Interviewer: The target is a CheW-like domain-containing protein from Polyangia: MKEADDEAEELEPPLKLVCFYLRDQELALPIDCVRETIRVRPIARVFLTPSWLAGIFSLRGEIVPAVDLAPWLGMPPTIVGDETRLVVLRHPTKVIAILVDGLAELRVLRPSDVVAPPSTLSTDQAVLLSGLAATPTGTVRILAPNAILGSERLRSLGAASTSPTTEREAPLE

The starting minibinder is: NDKEEILYYFFIAIILAANSEKGSKEQKFYKAMARKLSKNLTEKQAVDVLEEQIKSSSPEIKEIYELLIKRIKKFFNQ

Computed backbone of the complex, before any changes:
């Protein structure tokens, strides 16, 4: 009889997170947003594309973009090493992968443990995050998967085709 | 360089269109963007960039560039 009251307070489904590193920062995606994680495979850099596009690779005969979030977060581009992985997203209408420095352990949190991103983040960074959570080793930053390739930068490309004042954020050299 | 800027956005548009679910609003958006950008470039200009990159590429990377070139050629032939 007493156990029913405890279970009523735990009706909140757990938040399972696939976790990974960019440099010293731990980031995560909800497990439902991840199709698979794979070892890095050959990535073809396409000249004349932004640094956040590490390149393209082949997955089951399809071209998949490898997105490097590091430049988006103000870091130098990710360098491929032995621990580097591709986190393939389960996006509603796209197949994309994120290039990460390495996988961290899976985390299970309560949704109530997630707080809003701090207001001190830049607009570019804040758009990428859905929340933060404390961990025994620091903080995990939870990404908003819909923001990764639905970002204002990509919307700006659509506007640029109709606006004379639109420029790329990084000037050509 | 206006031509490099057009190619910059064209490659992004082609890659994202190829990677979007067929018939989706996102695919239509990226295809339309590629169409607008393509008014100011030729198939050869885009393909030549990738063919130059192929010259120094491993066989696996070369195959990936060839897939993208195939998509660009299909785009210009529609």
């Amino acid at each position: 009889m007493k156990e029913a009251d405890d279970e009523a307070e735990e009706l909140e489904p757990p938040l399972k997170l696939v976790c990974f590193y960019l440099r010293d920062q731990e980031l995560a995606l909800p497990i439902d947003c991840v199709r698979e994680t794979i070892r890095v495979r050959p990535i073809a850099r396409v000249f004349l594309t932004p640094s956040w596009l590490a390149g393209i690779f082949s997955l089951r005969g399809e071209i998949v973009p490898a997105v490097d979030l590091a430049p988006w977060l103000g870091m130098p581009p990710t360098i491929v090493g032995d621990e580097t992985r591709l986190v393939v997203l389960r996006h509603p209408t796209k197949v994309i992968a994120i290039l990460v420095d390495g996988l961290a352990e899976l985390r299970v949190l309560r949704p109530s443990d997630v707080v809003a991103p701090p207001s001190t983040l830049s607009t570019d960074q804040a758009v990428l995050l859905s929340g933060l959570a404390a961990t025994p080793t620091g903080t995990v930053r939870i990404l908003a998967p819909n923001a990764i390739l639905g970002s204002e930068r990509l919307r700006s490309l659509g506007a640029a085709s109709t606006s004379p004042t639109t420029e790329r954020e990084a000037p050509l050299e | 360089n206006d031509k490099e800027e057009i190619l910059y956005y064209f490659f992004i548009a082609i890659i994202l269109a190829a990677n979007s679910e067929k018939g989706s609003k996102e695919q239509k958006f990226y295809k339309a963007m590629a169409r607008k950008l393509s008014k100011n470039l030729t198939e050869k200009q885009a393909v030549d960039v990738l063919e130059e990159q192929i010259k120094s590429s491993s066989p696996e990377i070369k195959e990936i560039y060839e897939l993208l070139i195939k998509r660009i050629k299909k785009f210009f032939n529609q």

Where do they meet?

Designer: Every structure and binding effect here is computed, not measured. Binder helix 1 lies along target Val46, Leu48, Pro50, Ile56 and Pro65, and the following loop and helix 2 reach target Thr93 and Lys94. Helix 3 meets target Phe47, while helix 4 covers target Pro42, Ala44 and Ile63.

Interviewer: So if I introduce I12M and K36M into the binder, does binding go down?

Designer: Yes, it is predicted to drop. Binder Met12 keeps isoleucine's contact with target Pro50 and adds Thr49 and Leu53, while position 36 has no stable contact either way. Binder Ile64 loses target Pro42, so the longer side chain may disturb the fit elsewhere.

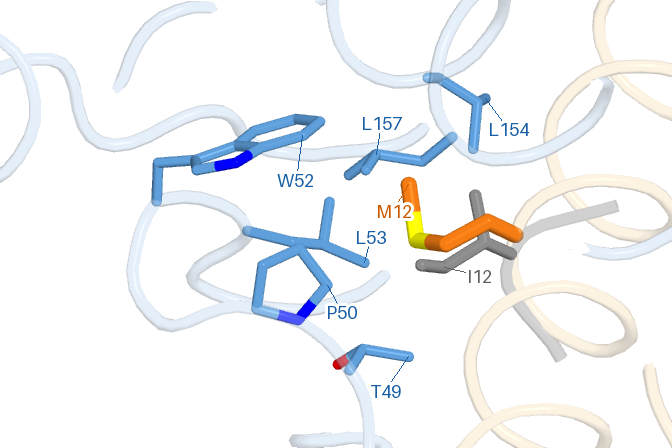
I12M, with the old side chain gray, the new one orange, and target residues including Thr49, Pro50 and Leu53 blue. Only one of the repeated predictions is pictured each time, with dashes for its possible hydrogen bonds; a bond that most other predictions lack is treated as absent in the text.

Interviewer: Would Y9L, N19Q and E26R make the binder better?

Designer: Probably not; it looks far worse. Binder Glu26 forms a salt bridge with target Lys94 and a hydrogen bond to Thr93. Arginine loses both and brings like charges together, a plausible cost. Binder Gln19 loses target Pro65, Leu9 adds target Leu154, and the binder shifts, so the blame may be shared.

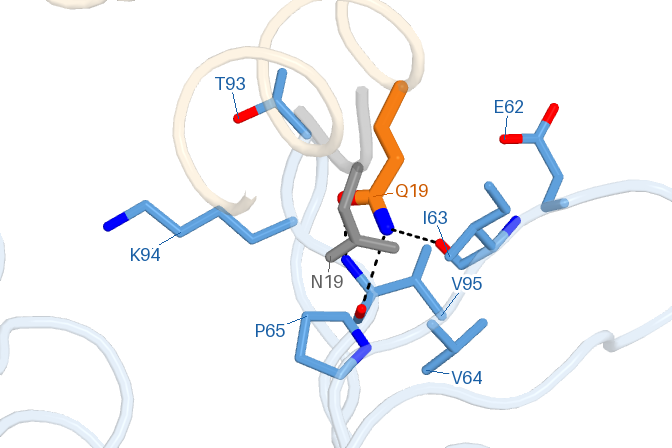
N19Q beside target Ile63, Pro65 and Val95.

Interviewer: Is the variant with E5R and Y30F stronger than the working design?

Designer: No, it is predicted to be equivalent, so neither change stays. Binder Glu5 has no lasting contact, and arginine only grazes target Ala160 and Thr162. Either ring at binder position 30 merely brushes target Leu154.

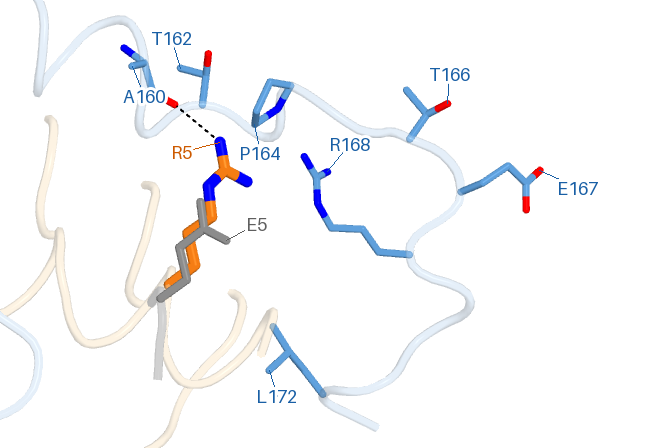
E5R near target Ala160 and Thr162.

Interviewer: How do I15E and F29L affect the thermodynamic favourability of binding?

Designer: It falls sharply in the prediction, with no reliable bound arrangement. Binder Ile15 rests against target Ile56 and Pro65, whereas Phe29 only skims target Arg155. Burying glutamate's charge in that nonpolar patch is the likelier problem.

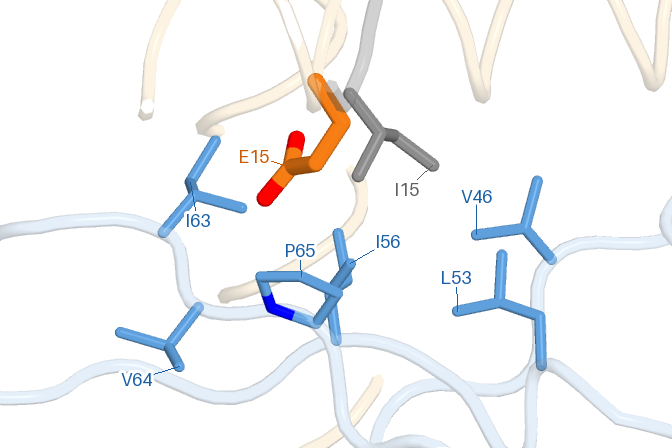
I15E, overlaid on the earlier design's pose, with target Ile56 and Pro65.

Interviewer: Judge F11Y with E21K: does binding drop?

Designer: Yes, computed binding drops. Binder position 11 still touches target Val46, and loop position 21 keeps its backbone hydrogen bond to target Thr93. The contacts don't explain the loss.

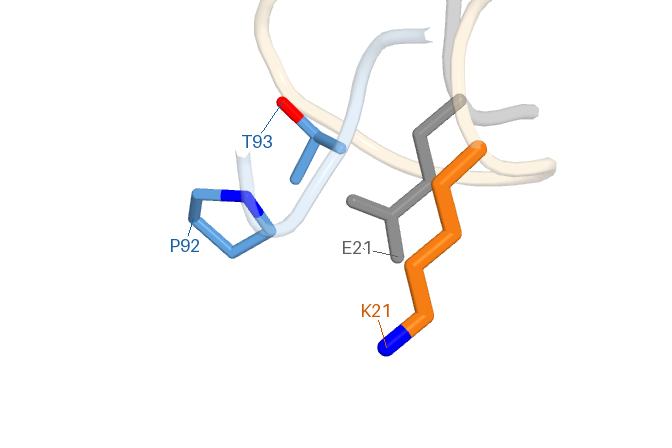
E21K beside target Pro92 and Thr93.

Interviewer: What's the binding outcome of E5A, L7Y and I64W?

Designer: A large predicted reduction, with no dependable placement of the binder. Its Ile64 normally nestles among target Pro42, Ala44, Ile56 and Phe57, and its Leu7 meets target Leu48. Bulky rings may not fit at one or both sites; binder Glu5 has little contact to lose.

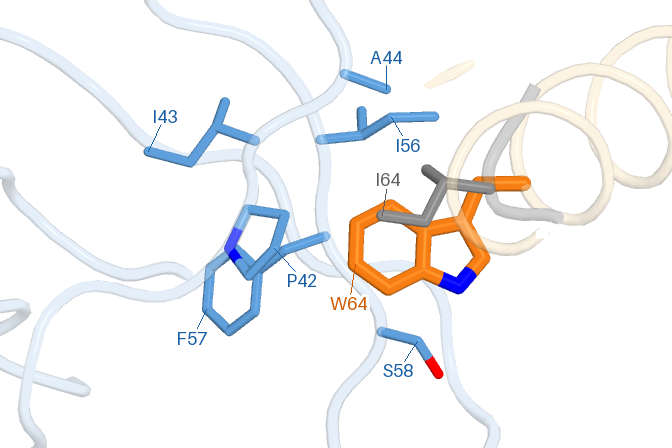
I64W with target Pro42, Ala44, Ile56 and Phe57.

Interviewer: If I introduce N19R, E21L and Y30N, does binding go down?

Designer: Yes, modelled binding drops steeply. Binder Arg19 gains a salt bridge with target Glu62 but loses asparagine's side-chain hydrogen bond to the target Val95 backbone. Contacts at binder positions 21 and 30 change little, while binder Glu26 loses its hydrogen bond to target Thr93. Arginine may be too long here.

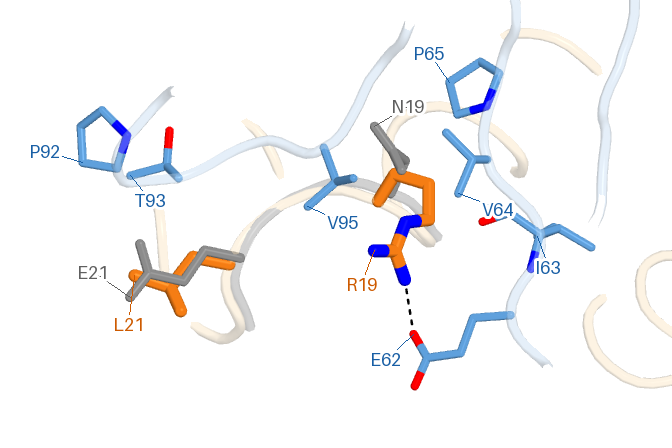
N19R and E21L near target Glu62, Thr93 and Val95.

Interviewer: Would E26D, E60D and L67M make the binder better?

Designer: Probably not; it looks unchanged. The shorter acids preserve their contacts, binder Asp26 with target Thr93 and Lys94, and Asp60 with target Pro42. Binder Met67 reaches beyond target Ile63 to Ser58, Gly61 and Glu62, without a net benefit this round.

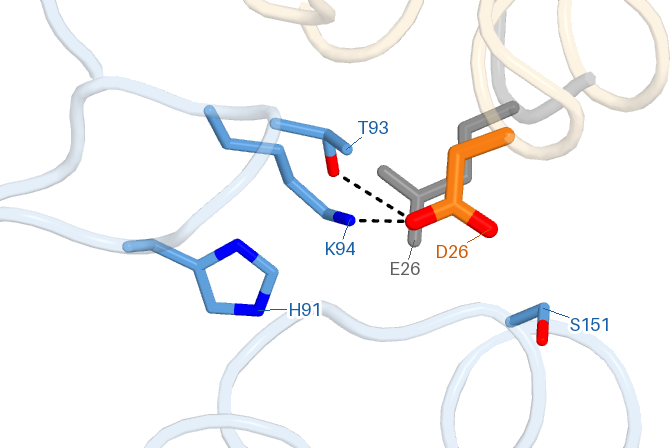
E26D beside target Thr93 and Lys94.

Interviewer: Is the variant with E4K and Q53L a stronger binder?

Designer: No, it is predicted to be weaker. Binder Gln53, in helix 3, hydrogen-bonds to the backbone of target Arg45 and Phe47, which leucine's side chain cannot do. Binder Lys4 also gives up glutamate's contact with target Leu48. Either loss could matter.

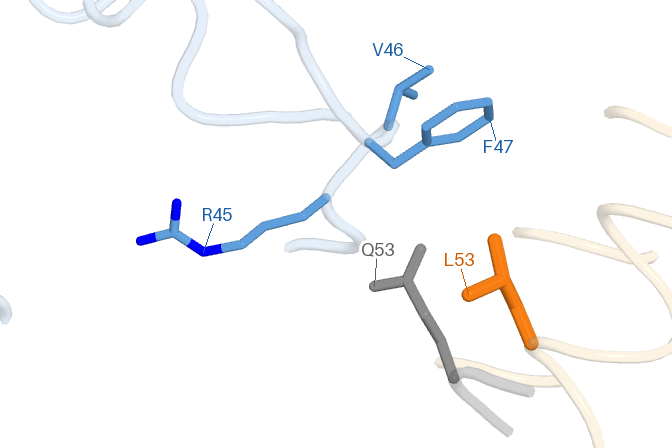
Q53L near target Arg45, Val46 and Phe47.

Interviewer: How is the favourability of binding affected by E5R and L16F?

Designer: It goes up in the prediction, and both changes enter the working design. Binder Leu16 touches target Leu154; phenylalanine also reaches target Trp52, Pro65 and Ile96. Since binder Arg5 has no stable contact and appears in an earlier neutral round, the ring filling a hydrophobic hollow is the likelier explanation.

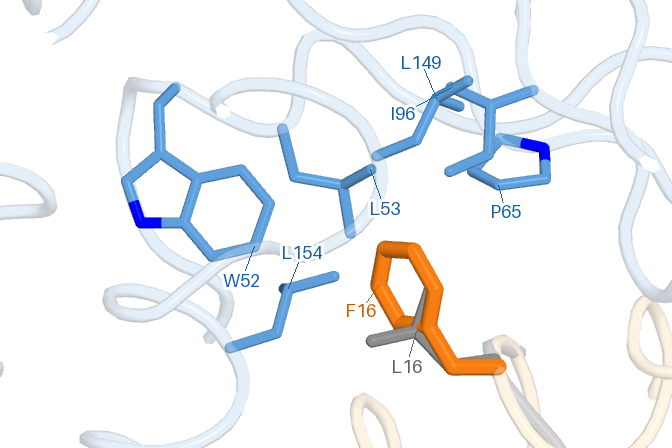
L16F among target Trp52, Pro65, Ile96 and Leu154.

Interviewer: Judge F11Y with K36L: does binding drop?

Designer: Yes, it is expected to drop. Binder Tyr11 keeps target Val46, and Leu36 loses only lysine's faint contact with target Thr162. Both rounds with F11Y fare worse, hinting that the hydroxyl is unwelcome, though neither isolates it.

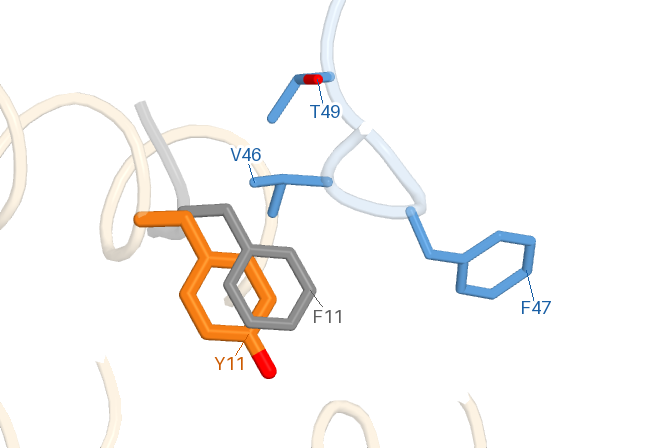
F11Y beside target Val46, Phe47 and Thr49.

Interviewer: What's the outcome of F16M, N19R and I61V?

Designer: A large reduction in predicted binding. Binder Met16 retains only target Leu154 from the ring's contacts, and Val61 keeps target Ala44 but loses Pro42 and Ile43. Binder Arg19 again trades a hydrogen bond to target Val95 for a salt bridge with Glu62. All three could contribute.

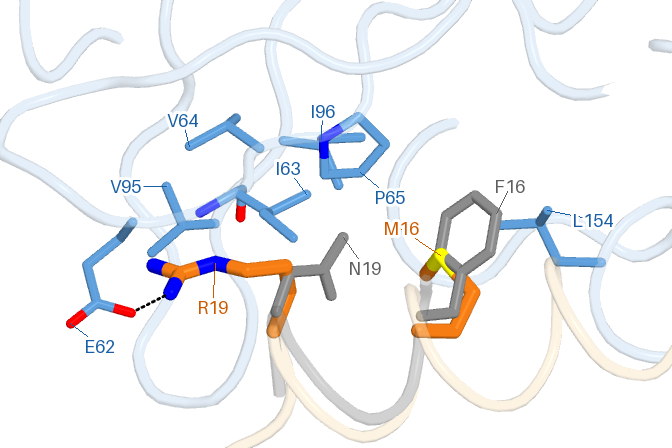
N19R and F16M with target Glu62, Pro65, Val95 and Leu154.

Interviewer: So if I introduce E4Q and I12K, does binding go down?

Designer: Yes, computed binding falls a long way. Binder Gln4 still meets target Leu48, but Lys12 abandons isoleucine's contacts with target Pro50 and Leu157, and Phe16 loses target Trp52. A charge probably suits this hydrophobic face poorly.

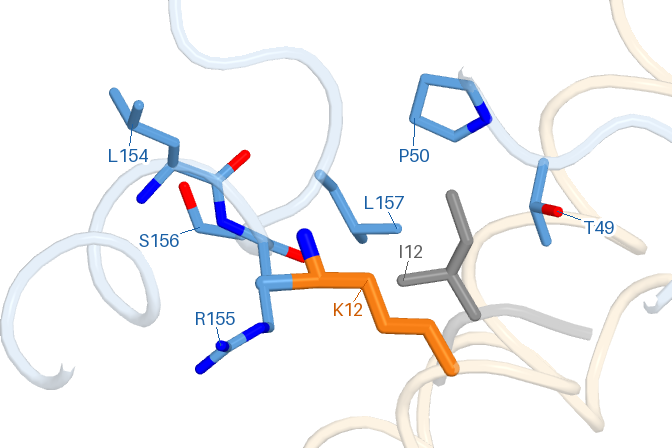
I12K near target Pro50, Leu154 and Leu157.

Interviewer: Would Y8W and K36N make the binder better?

Designer: Probably not; it looks about the same, so neither stays. Binder Trp8 keeps target Leu48 but swaps Thr49 and Pro50 for Val46 and Phe47, while position 36 still grazes target Thr162. The binder shifts, and gains and losses seem to cancel.

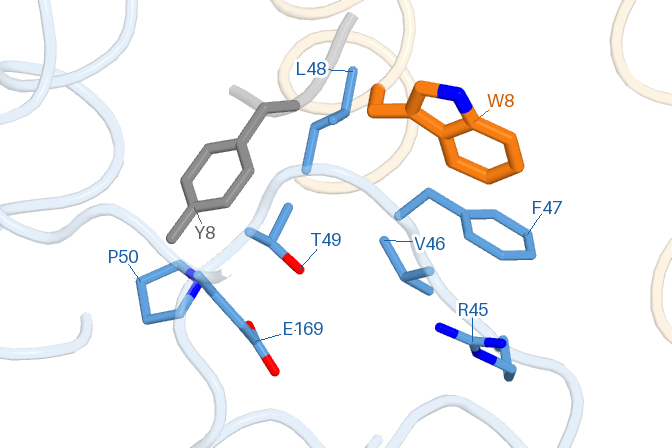
Y8W alongside target Val46, Phe47, Leu48 and Pro50.

Interviewer: Is the variant with Y9F and K36L stronger than the working design?

Designer: No, it is modelled as weaker. Without its hydroxyl, binder residue 9 moves from target Ala160 and Ser161 to Ser161 and Thr162. Binder Leu36 loses a glancing contact with that threonine. These small differences offer no clear explanation.

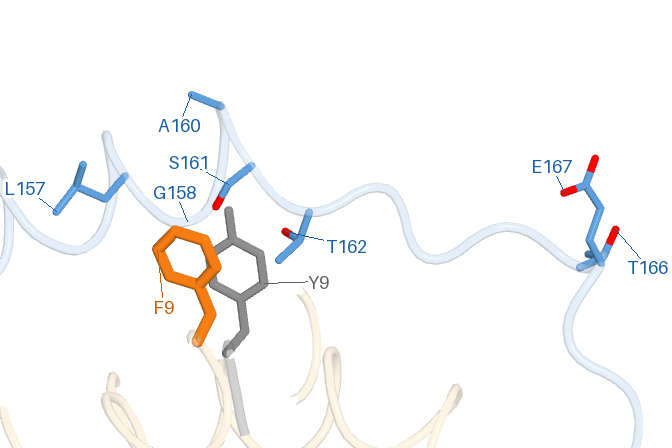
Y9F near target Ala160, Ser161 and Thr162.

Interviewer: How do D2E, Q27H and L67M affect the favourability of binding?

Designer: It is predicted to rise, and all three join the working design. Binder positions 2 and 27 have no lasting contact before or after. Binder Met67 adds target Ser58, Gly61 and Glu62 to leucine's contact with Ile63. Its flexible reach may help, but the same contacts bring no gain alongside E26D and E60D, so the credit is uncertain.

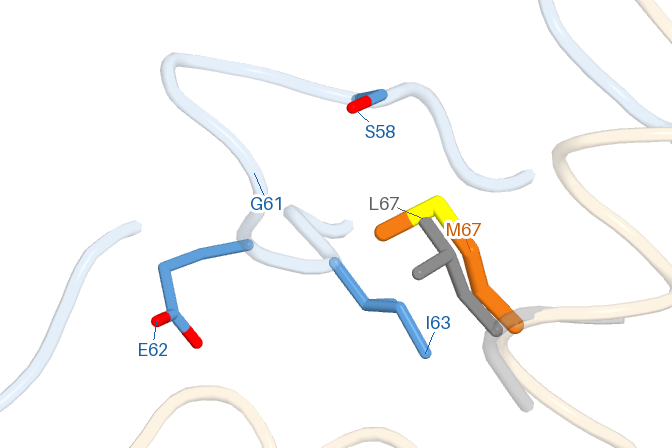
L67M beside target Ser58, Gly61, Glu62 and Ile63.

Interviewer: Judge I15V with I61V: does binding drop?

Designer: Yes, predicted binding drops. Binder Val15 still touches target Ile56 and Pro65, but Val61 again loses target Pro42 and Ile43. The shorter side chains probably fill these sites less snugly.

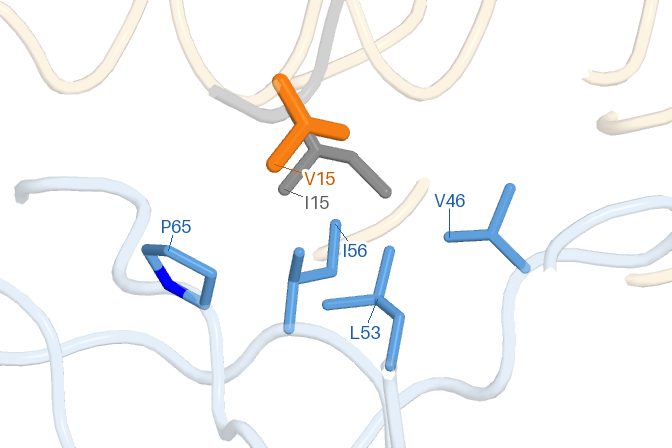
I15V among target Val46, Leu53, Ile56 and Pro65.

Interviewer: Which design comes out best?

Designer: The one carrying D2E, E5R, L16F, Q27H and L67M, predicted to bind far better than the start, with a confidently modelled interface: NEKERILYYFFIAIIFAANSEKGSKEHKFYKAMARKLSKNLTEKQAVDVLEEQIKSSSPEIKEIYEMLIKRIKKFFNQ

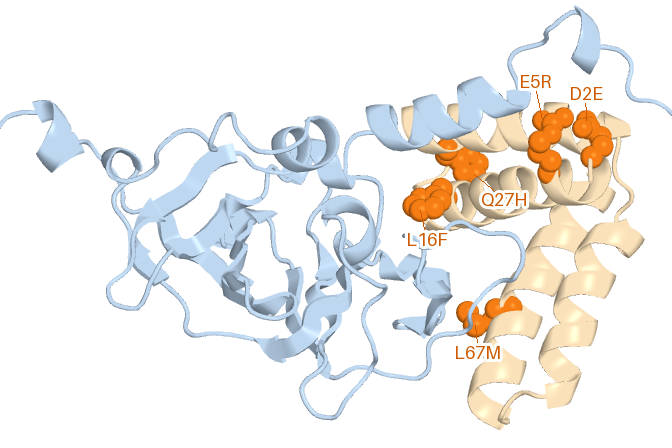
The final complex, with the target pale blue, the binder pale orange and side chains that differ from the start as orange spheres.

Interviewer: What does this target want from a binder?

Designer: The predictions favor a hydrophobic face on binder helix 1: Phe11, isoleucines at 12 and 15, and an aromatic ring at 16 reaching target Trp52 and Pro65. On binder helix 4, they favor isoleucines at 61 and 64, and possibly methionine at 67. Around that core, they favor binder Asn19 and Gln53 for hydrogen bonds to the target backbone, and an acid at 26 near target Lys94.

In the binder, they disfavor charges at 12 and 15, longer side chains at 19, arginine at 26, valine at 61 and added bulk at 7 or 64. Variants with tyrosine at 11 or a hydrophobic residue at 36 also fare worse, for unclear reasons. Because the changes come in groups, each preference remains an inference.